A leucine at the end of a target helix was the landmark of this site, with much of the starting nanobody's CDR2 gathered around it. The target was a FERM domain-containing protein from Protostomia, possibly just one domain of it. All structures and binding outcomes here were predictions drawn from modelled interfaces, and none was measured.

Target sequence: FYLQIKRNIYFNKVHCPLNTQCLLASYTVQSELGDFNPIEHQPGYLNNMQLIPEQNEDTERRISELHKLHRGLLPANAELNYLEHAKRLDFYGIDLHKAT

Starting nanobody: QVQLVESGGGPVEAGGSLRLSCAASGRTTNNYAFAWFRQAPGKEREFLSVLIWGNGATSIADSVKGRFTMSRDPAKITVYLQMNGLKPEDTAVYYCAAAPTIFLDLLLDGSDDLDWGQGTQVTVSS

The two are predicted to dock like this:
Amino acid sequence: FYLQIKRNIYFNKVHCPLNTQCLLASYTVQSELGDFNPIEHQPGYLNNMQLIPEQNEDTERRISELHKLHRGLLPANAELNYLEHAKRLDFYGIDLHKAT
Amino acid sequence: QVQLVESGGGPVEAGGSLRLSCAASGRTTNNYAFAWFRQAPGKEREFLSVLIWGNGATSIADSVKGRFTMSRDPAKITVYLQMNGLKPEDTAVYYCAAAPTIFLDLLLDGSDDLDWGQGTQVTVSS
């Protein structure tokens, strides 16, 4: 279910604001990479991750700033935050169920 | 709901410093994020900074990075905006806003549905 929601957002089947896309992406980054570490996560560290449909240097910077804010968030909690936020999007009329 | 009261604004000379305070009351703030915005006359509200209460992490907008910093005092349930090297273009009403951290995107967008303070005027003279 979690992976299907992420795929739906990535393939632009869920229309949501850019800050919302970046916030969801930042939970994915926190879950997969752990806490932001300035030694390991040098500028460009998100280049090889397909996080949002229109990913560029500006959107990667936004995602990275949000990743920094998630310090201490465990992978399971990052995934829960992602899902809880995606549930809010479904409440506002974004149809997440079409992707499953 | 969280009630927010800003203070610490006022007149200041260019190059000077001010520290704004935003005191929070009401519900518990453990799962909250706090943000500072400003609005100059005739301009849209501008995001300045955000702080995650639970871990103290902050992010500062590029336009003020290096001059402004955000912090908290957990004992007083208060967030601060330290403003250094003030310029006339920093003249604005400064607002504190808060939301549960899971609504960080709405906070960054400056949604009208957030918990907002009343604002404090900062006037920077040349």

Numbering runs sequentially along each chain, with no antibody scheme. The landmark was target Leu69, which binder Ile52, Ala57 and Ser59 lay against. In CDR3, binder Leu104 covered target Leu23 and Leu66, while binder Asp105 hydrogen-bonded to target Thr20 and His85 and formed a salt bridge with target Arg88. Every mutation below was in the nanobody, and each round was compared with the parent sequence, meaning the best design up to then.

Round 1 tried Gly56Met/Ile102Thr. Gly56 had grazed target Arg71, and Ile102 had loosely touched target Leu23, Tyr27, Asn81, Glu84 and His85. Predicted binding was weaker. Met56 added no contact, and although the Thr102 backbone hydrogen-bonded to target His85, binder Asp105 stopped packing on target Asn19. Threonine may have been too small for that spot.

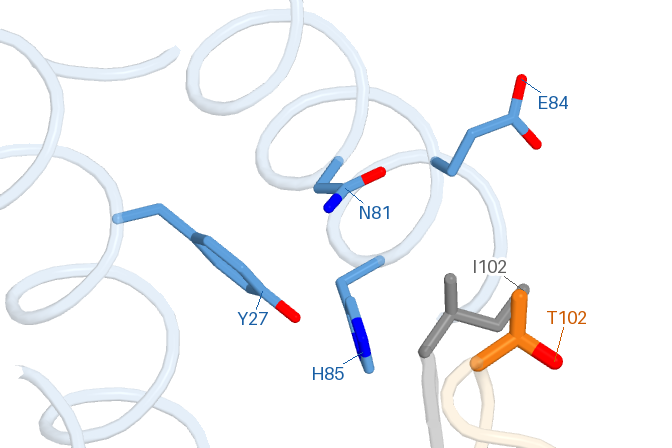
Ile102Thr is shown by target Tyr27, Asn81, Glu84 and His85, with the old side chain gray, the new one orange and target residues blue. The close-ups each come from a single predicted structure, whose polar contacts are dashed; the discussion ignores those that don't recur across predictions.

Round 2, Ala57Glu/Leu108Ser, replaced an alanine resting on target Leu69 and a leucine brushing target Asn19 and Leu66. The variant was far less likely to bind, by the model, and had no reliable placement. Putting a charge against a leucine could have been costly, as could losing the hydrophobic side chain at 108.

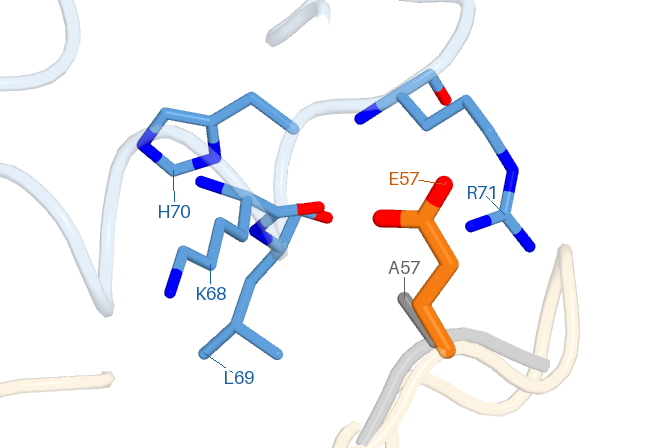
Ala57Glu is overlaid on the parent's pose near target Lys68, Leu69, His70 and Arg71.

In round 3, Ala57Leu/Leu104Phe enlarged both the residue on target Leu69 and the one on target Leu23 and Leu66. This was a much poorer predicted binder, with no trustworthy pose. Both positions stayed hydrophobic, so crowding at one or both seemed the likely problem.

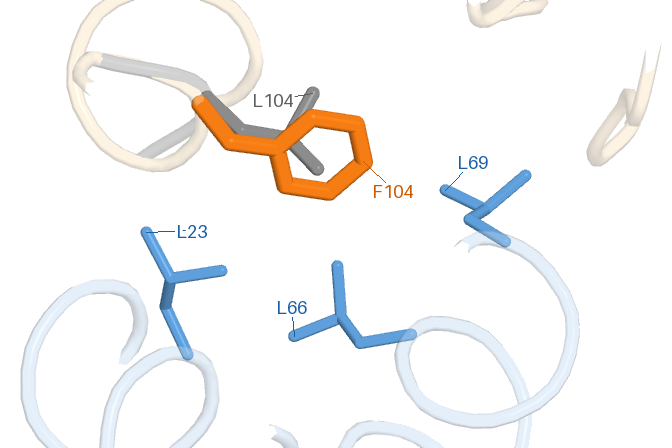
Leu104Phe is set onto the parent's pose beside target Leu23, Leu66 and Leu69.

Gly56Arg/Thr101Ser/Leu104Asp followed in round 4. Gly56 and Thr101 had only skimmed target Arg71 and Tyr27, respectively, whereas Leu104 sat on the target's leucines. Predicted binding was far weaker, and the model could not settle on a complex. A carboxylate on a greasy patch was the obvious suspect, though arginine near target Arg71 might also have hurt.

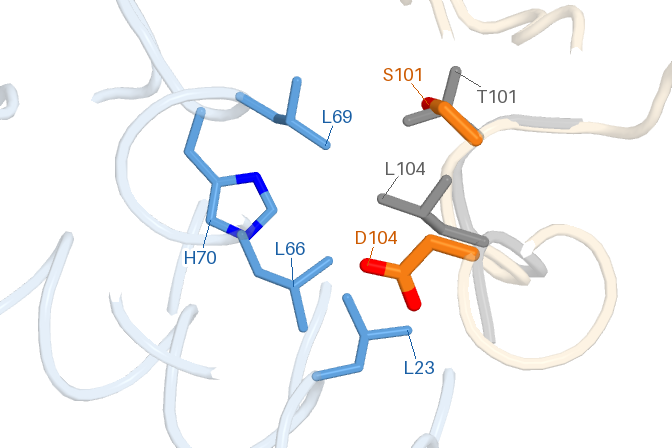
Leu104Asp and Thr101Ser are overlaid on the parent's pose with target Leu23, Leu66, Leu69 and His70.

Round 5 tested Ser59Gly/Leu106Tyr. Ser59 had hydrogen-bonded to target Glu65 and lain against Leu69, while Leu106 just reached target Arg88. By the model, binding became much less likely. No dependable pose emerged, perhaps because glycine gave up the serine's contacts, though the tyrosine could have shared the blame.

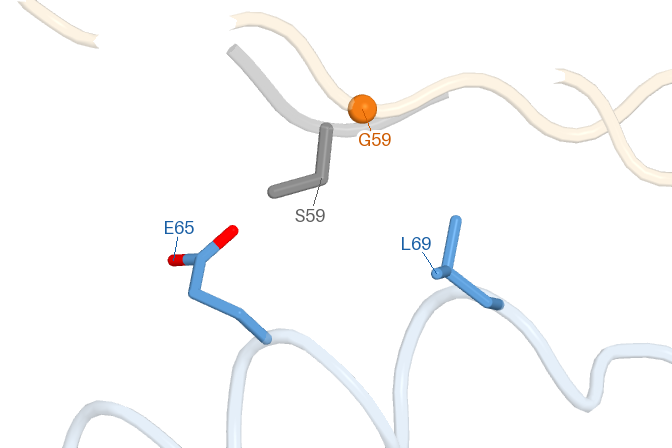
Ser59Gly is shown next to target Glu65 and Leu69.

Round 6 combined Ala57Val/Leu104Phe/Asp109Ser, changing two residues on the target's leucines and an aspartate that hydrogen-bonded to target Asn19. The outcome was a far poorer predicted binder without a convincing pose. Extra bulk at 57 and 104 was again plausible as a cause, now confounded with removal of the carboxylate.

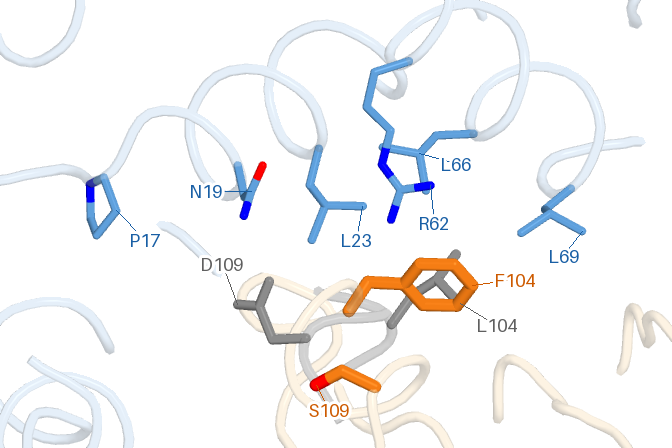
Leu104Phe and Asp109Ser appear with target Pro17, Asn19, Leu23, Arg62, Leu66 and Leu69.

Round 7 brought Asn55Tyr/Leu108Phe. Asn55 had hydrogen-bonded to the backbone of target Leu69 and Arg71, and Leu108 had lightly met target Asn19 and Leu66. Predicted binding was much weaker, leaving no credible interface to inspect. A compact amide suits the exposed backbone at a helix end, where a ring may not have fitted.

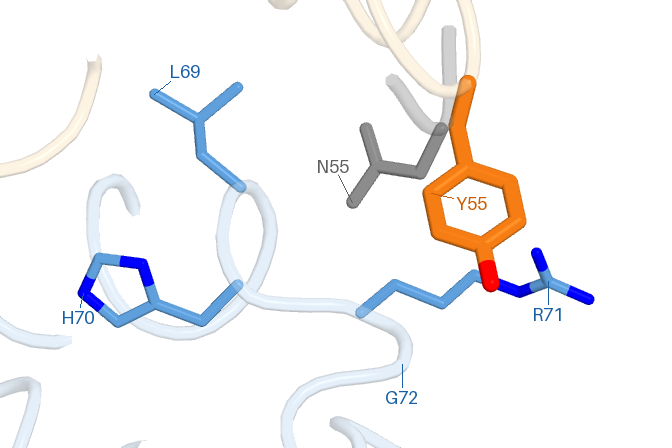
Asn55Tyr is drawn beside target Leu69, His70, Arg71 and Gly72.

For round 8, Asn55Ser/Leu106Arg/Ser111Asp altered that same asparagine, the leucine at the edge of target Arg88, and a serine with no stable target contact. Predicted binding was essentially unchanged, and the parent sequence stayed. Ser55 only grazed target Leu69 and Arg71, and neither Arg106 nor Asp111 engaged the target. The Asn55 hydrogen bonds therefore looked dispensable in this combination, suggesting that size mattered more there.

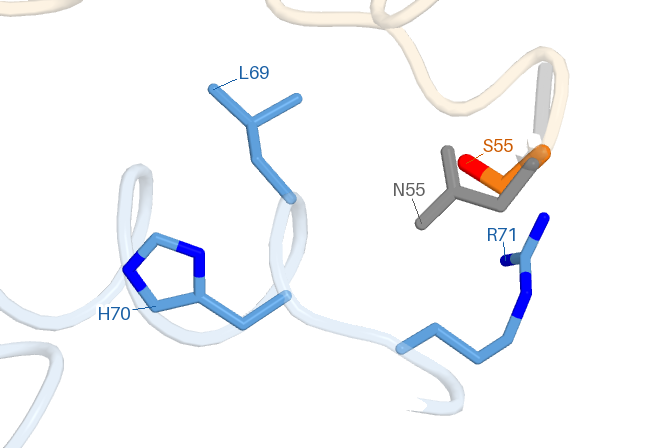
Asn55Ser is shown with target Leu69, His70 and Arg71.

Round 9, Ile102His/Leu104Val, changed the isoleucine loosely touching the area around target His85 and the leucine spanning target Leu23 and Leu66. The design was far less likely to bind, by the model. His102 packed on target Asn81 and made a backbone hydrogen bond to His85, but Val104 retained only target Leu23. Valine was probably too short to bridge the patch, although the histidine was not tested alone.

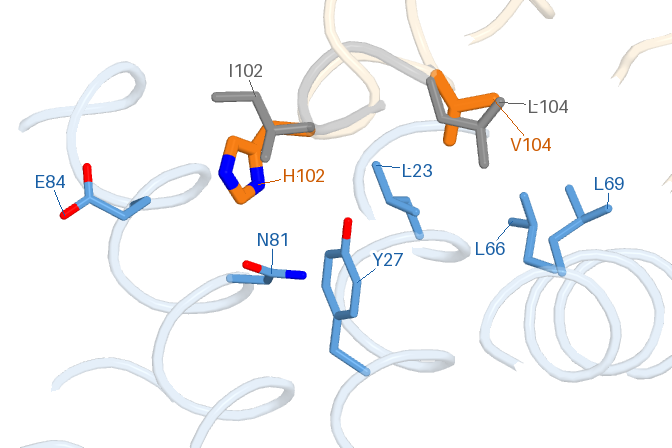
Ile102His and Leu104Val are shown among target Leu23, Tyr27, Leu66, Leu69, Asn81 and Glu84.

Round 10 introduced Ser59Trp/Ile102Leu/Leu114Asn. Ser59 had contacted target Glu65 and Leu69, Ile102 had made only light contacts, and Leu114 had no consistent ones. Predicted binding was stronger, and this became the parent sequence. Trp59 traded the hydrogen bond for packing across target Glu65, Leu66 and Leu69. Leu102 settled against target Glu84 and His85, with a backbone hydrogen bond to the latter, while Asn114 stayed clear. More buried surface at 59 and 102 was the likely reason. The backbone bond seemed insufficient by itself, since Thr102 and His102 had made it too.

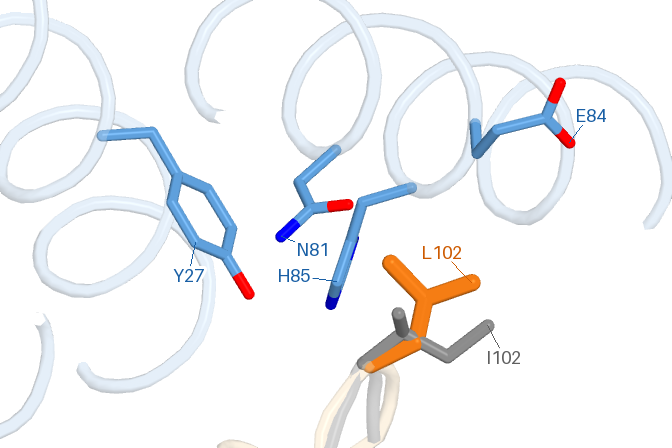
Ile102Leu is shown against target Tyr27, Asn81, Glu84 and His85.

In round 11, Val50Ser/Asn55Ser/Ala57Val changed residues that had respectively brushed, hydrogen-bonded to and rested on target Leu69. A much poorer predicted binder resulted, with no reliable pose. Ser55 had been tolerated in the earlier parent, so suspicion fell more on Val57 or Ser50.

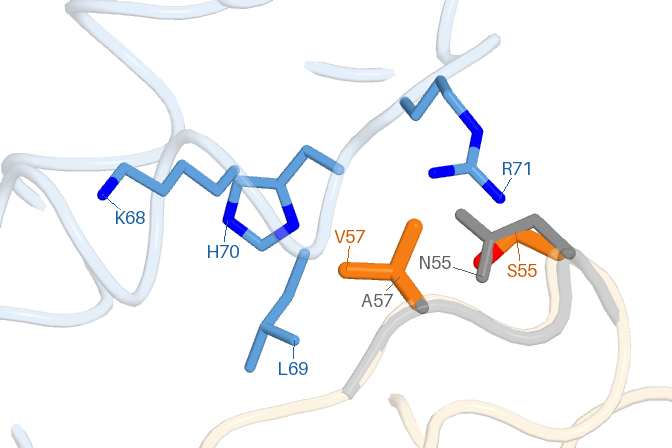
Asn55Ser and Ala57Val are placed on the parent's pose near target Lys68, Leu69, His70 and Arg71.

Round 12 used Asn55Trp/Ala57Ile, replacing the asparagine bonded to the target backbone and the alanine on target Leu69. Predicted binding was far weaker, and the pose was uncertain. The result fitted the idea that CDR2 lay too close to the helix end to accommodate bulk at these positions.

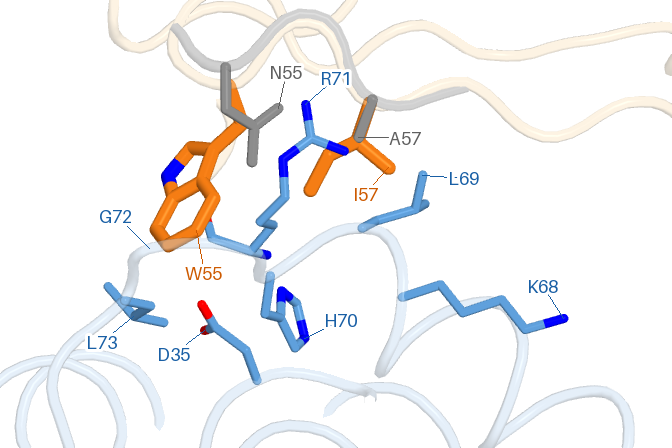
Asn55Trp and Ala57Ile are overlaid on the parent's pose with target Asp35 and the stretch from Lys68 to Leu73.

Round 13 was Ile52Gly/Trp59Phe/Phe103Ile. Ile52 had leaned on target Leu69, Trp59 on target Glu65, Leu66 and Leu69, and Phe103 on target Arg88. The model rated this variant much less likely to bind and gave no firm placement. Every mutation shrank a contacting side chain, so the losses may have added up.

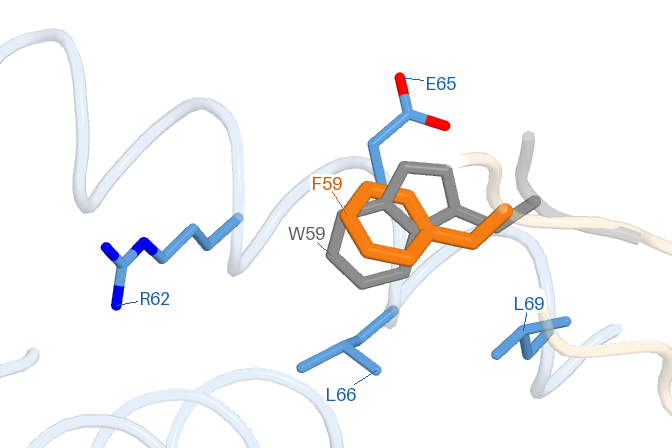
Trp59Phe is drawn with target Arg62, Glu65, Leu66 and Leu69.

Round 14 moved to CDR1 with Asn30Asp/Tyr32Thr, where neither residue had a lasting target contact. This was a better predicted binder, and both mutations entered the parent sequence. Asp30 and Thr32 made no stable contact either, so the interface did not explain the gain. An indirect effect on loop shape was one possibility.

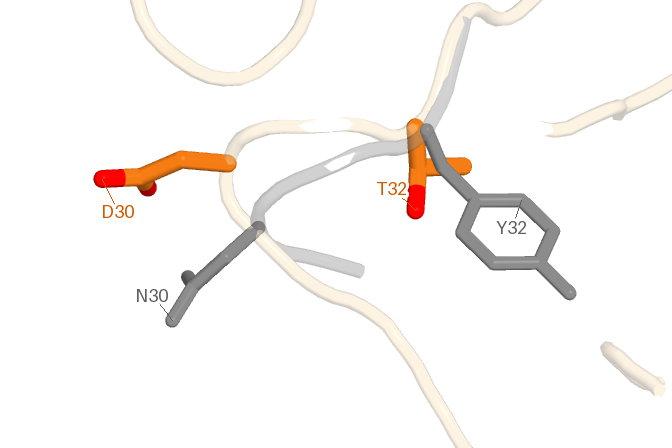
Asn30Asp and Tyr32Thr are shown, with no target residue close enough to draw.

Round 15 tried Leu102Phe/Phe103Leu/Ser111Gly. By then Leu102 packed on target Asn81, Glu84, His85 and Arg88 and kept its backbone bond to His85. Phe103 lay on target Arg88, and Ser111 was free. Predicted binding was weaker. Phe102 lost the bond and the Arg88 contact, Leu103 met target His85 and Arg88, and Gly111 remained unengaged. The binder's Thr101 backbone gained a hydrogen bond to target Tyr27, but Trp59 lost target Leu66, and Asp105 and Asp109 stopped packing on target Asn19. These scattered losses suggested a small shift of the binder.

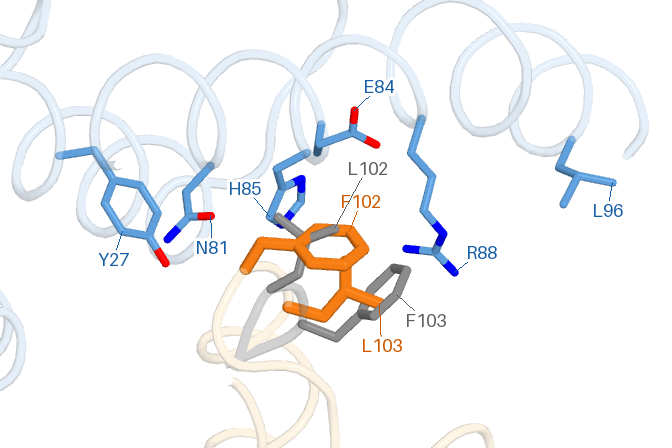
Leu102Phe and Phe103Leu are shown with target Tyr27, Asn81, Glu84, His85, Arg88 and Leu96.

In round 16, Ile52Asn/Thr101Ile replaced an isoleucine lying on target Leu69 and a threonine skimming target Tyr27. The variant was more likely to bind, by the model, and took over as the parent sequence. Asn52 hydrogen-bonded to the backbone of target Leu69, while Ile101 still only grazed Tyr27. Binder Trp59 exchanged target Leu69 for Arg62, and binder Leu108 came to rest on target Asn19. Satisfying backbone at the helix end was a plausible explanation, though the two mutations were not separated.

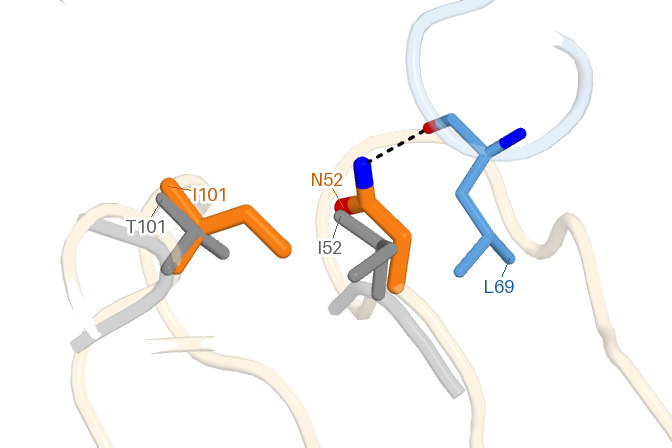
Ile52Asn and Thr101Ile are shown with target Leu69.

Round 17 tested Phe103Ser/Asp109His, changing the ring on target Arg88 and the aspartate bonded to target Asn19. Predicted binding stayed about level, so the parent sequence was kept. The pose differed, however: Ser103 merely brushed target Asn81, and His109 now packed on and hydrogen-bonded to target Arg88. The tie therefore said little about whether the old residues were dispensable in the original pose.

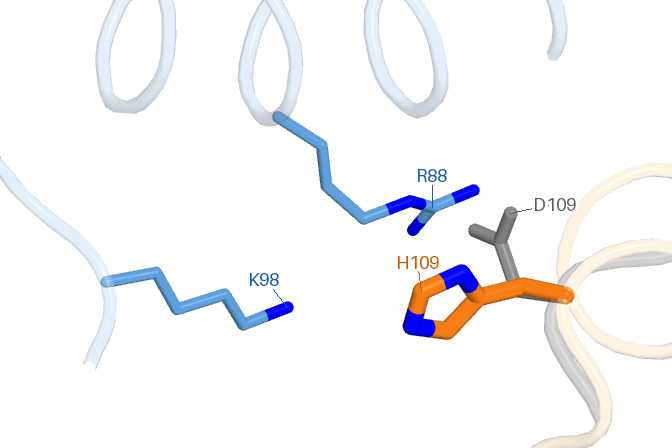
Asp109His is shown by target Arg88 and Lys98, with the old binder laid onto the new pose.

The best design overall came from round 16 and carried Asn30Asp/Tyr32Thr/Ile52Asn/Ser59Trp/Thr101Ile/Ile102Leu/Leu114Asn. It was a far better predicted binder than the start, with a confidently modelled interface.

Final nanobody: QVQLVESGGGPVEAGGSLRLSCAASGRTTDNTAFAWFRQAPGKEREFLSVLNWGNGATWIADSVKGRFTMSRDPAKITVYLQMNGLKPEDTAVYYCAAAPILFLDLLLDGSDDNDWGQGTQVTVSS

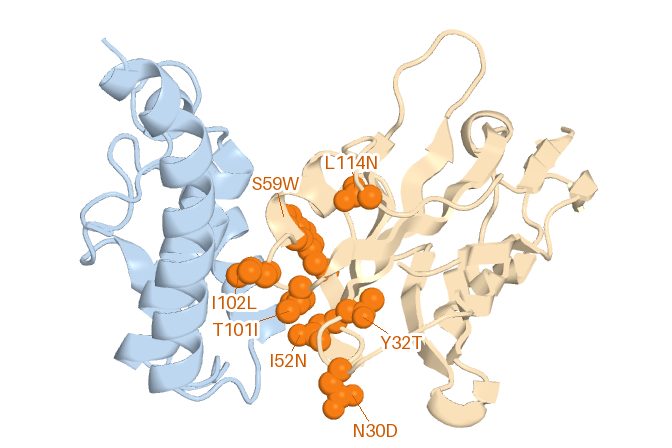
The whole final complex shows the target in pale blue, the binder in pale orange and side chains differing from the start as orange spheres.

With the caveat that mutations always came in groups, the predictions favored a close fit to the target's leucines, surrounded by polar contacts. In CDR2, that meant asparagines at binder 52 and 55 for the backbone around target Leu69 and Arg71, alanine at 57 against Leu69, and tryptophan at 59 across target Arg62, Glu65 and Leu66.

In CDR3, they favored leucine at 102 against target Asn81, Glu84 and His85, and leucine at 104, which ended up on target Leu23 and Leu69. The best design also kept Phe103 on target Arg88, Leu108 on target Asn19 and Leu66, and Asp109 bonded to target Asn19. Binder Asp105, never mutated, kept its hydrogen bonds to target Thr20 and His85, though not its salt bridge.

The changes to avoid were anything larger than alanine at 57, aromatic rings at 55, and a shorter, bulkier or charged replacement for Leu104. Every variant carrying one of these was a far poorer predicted binder.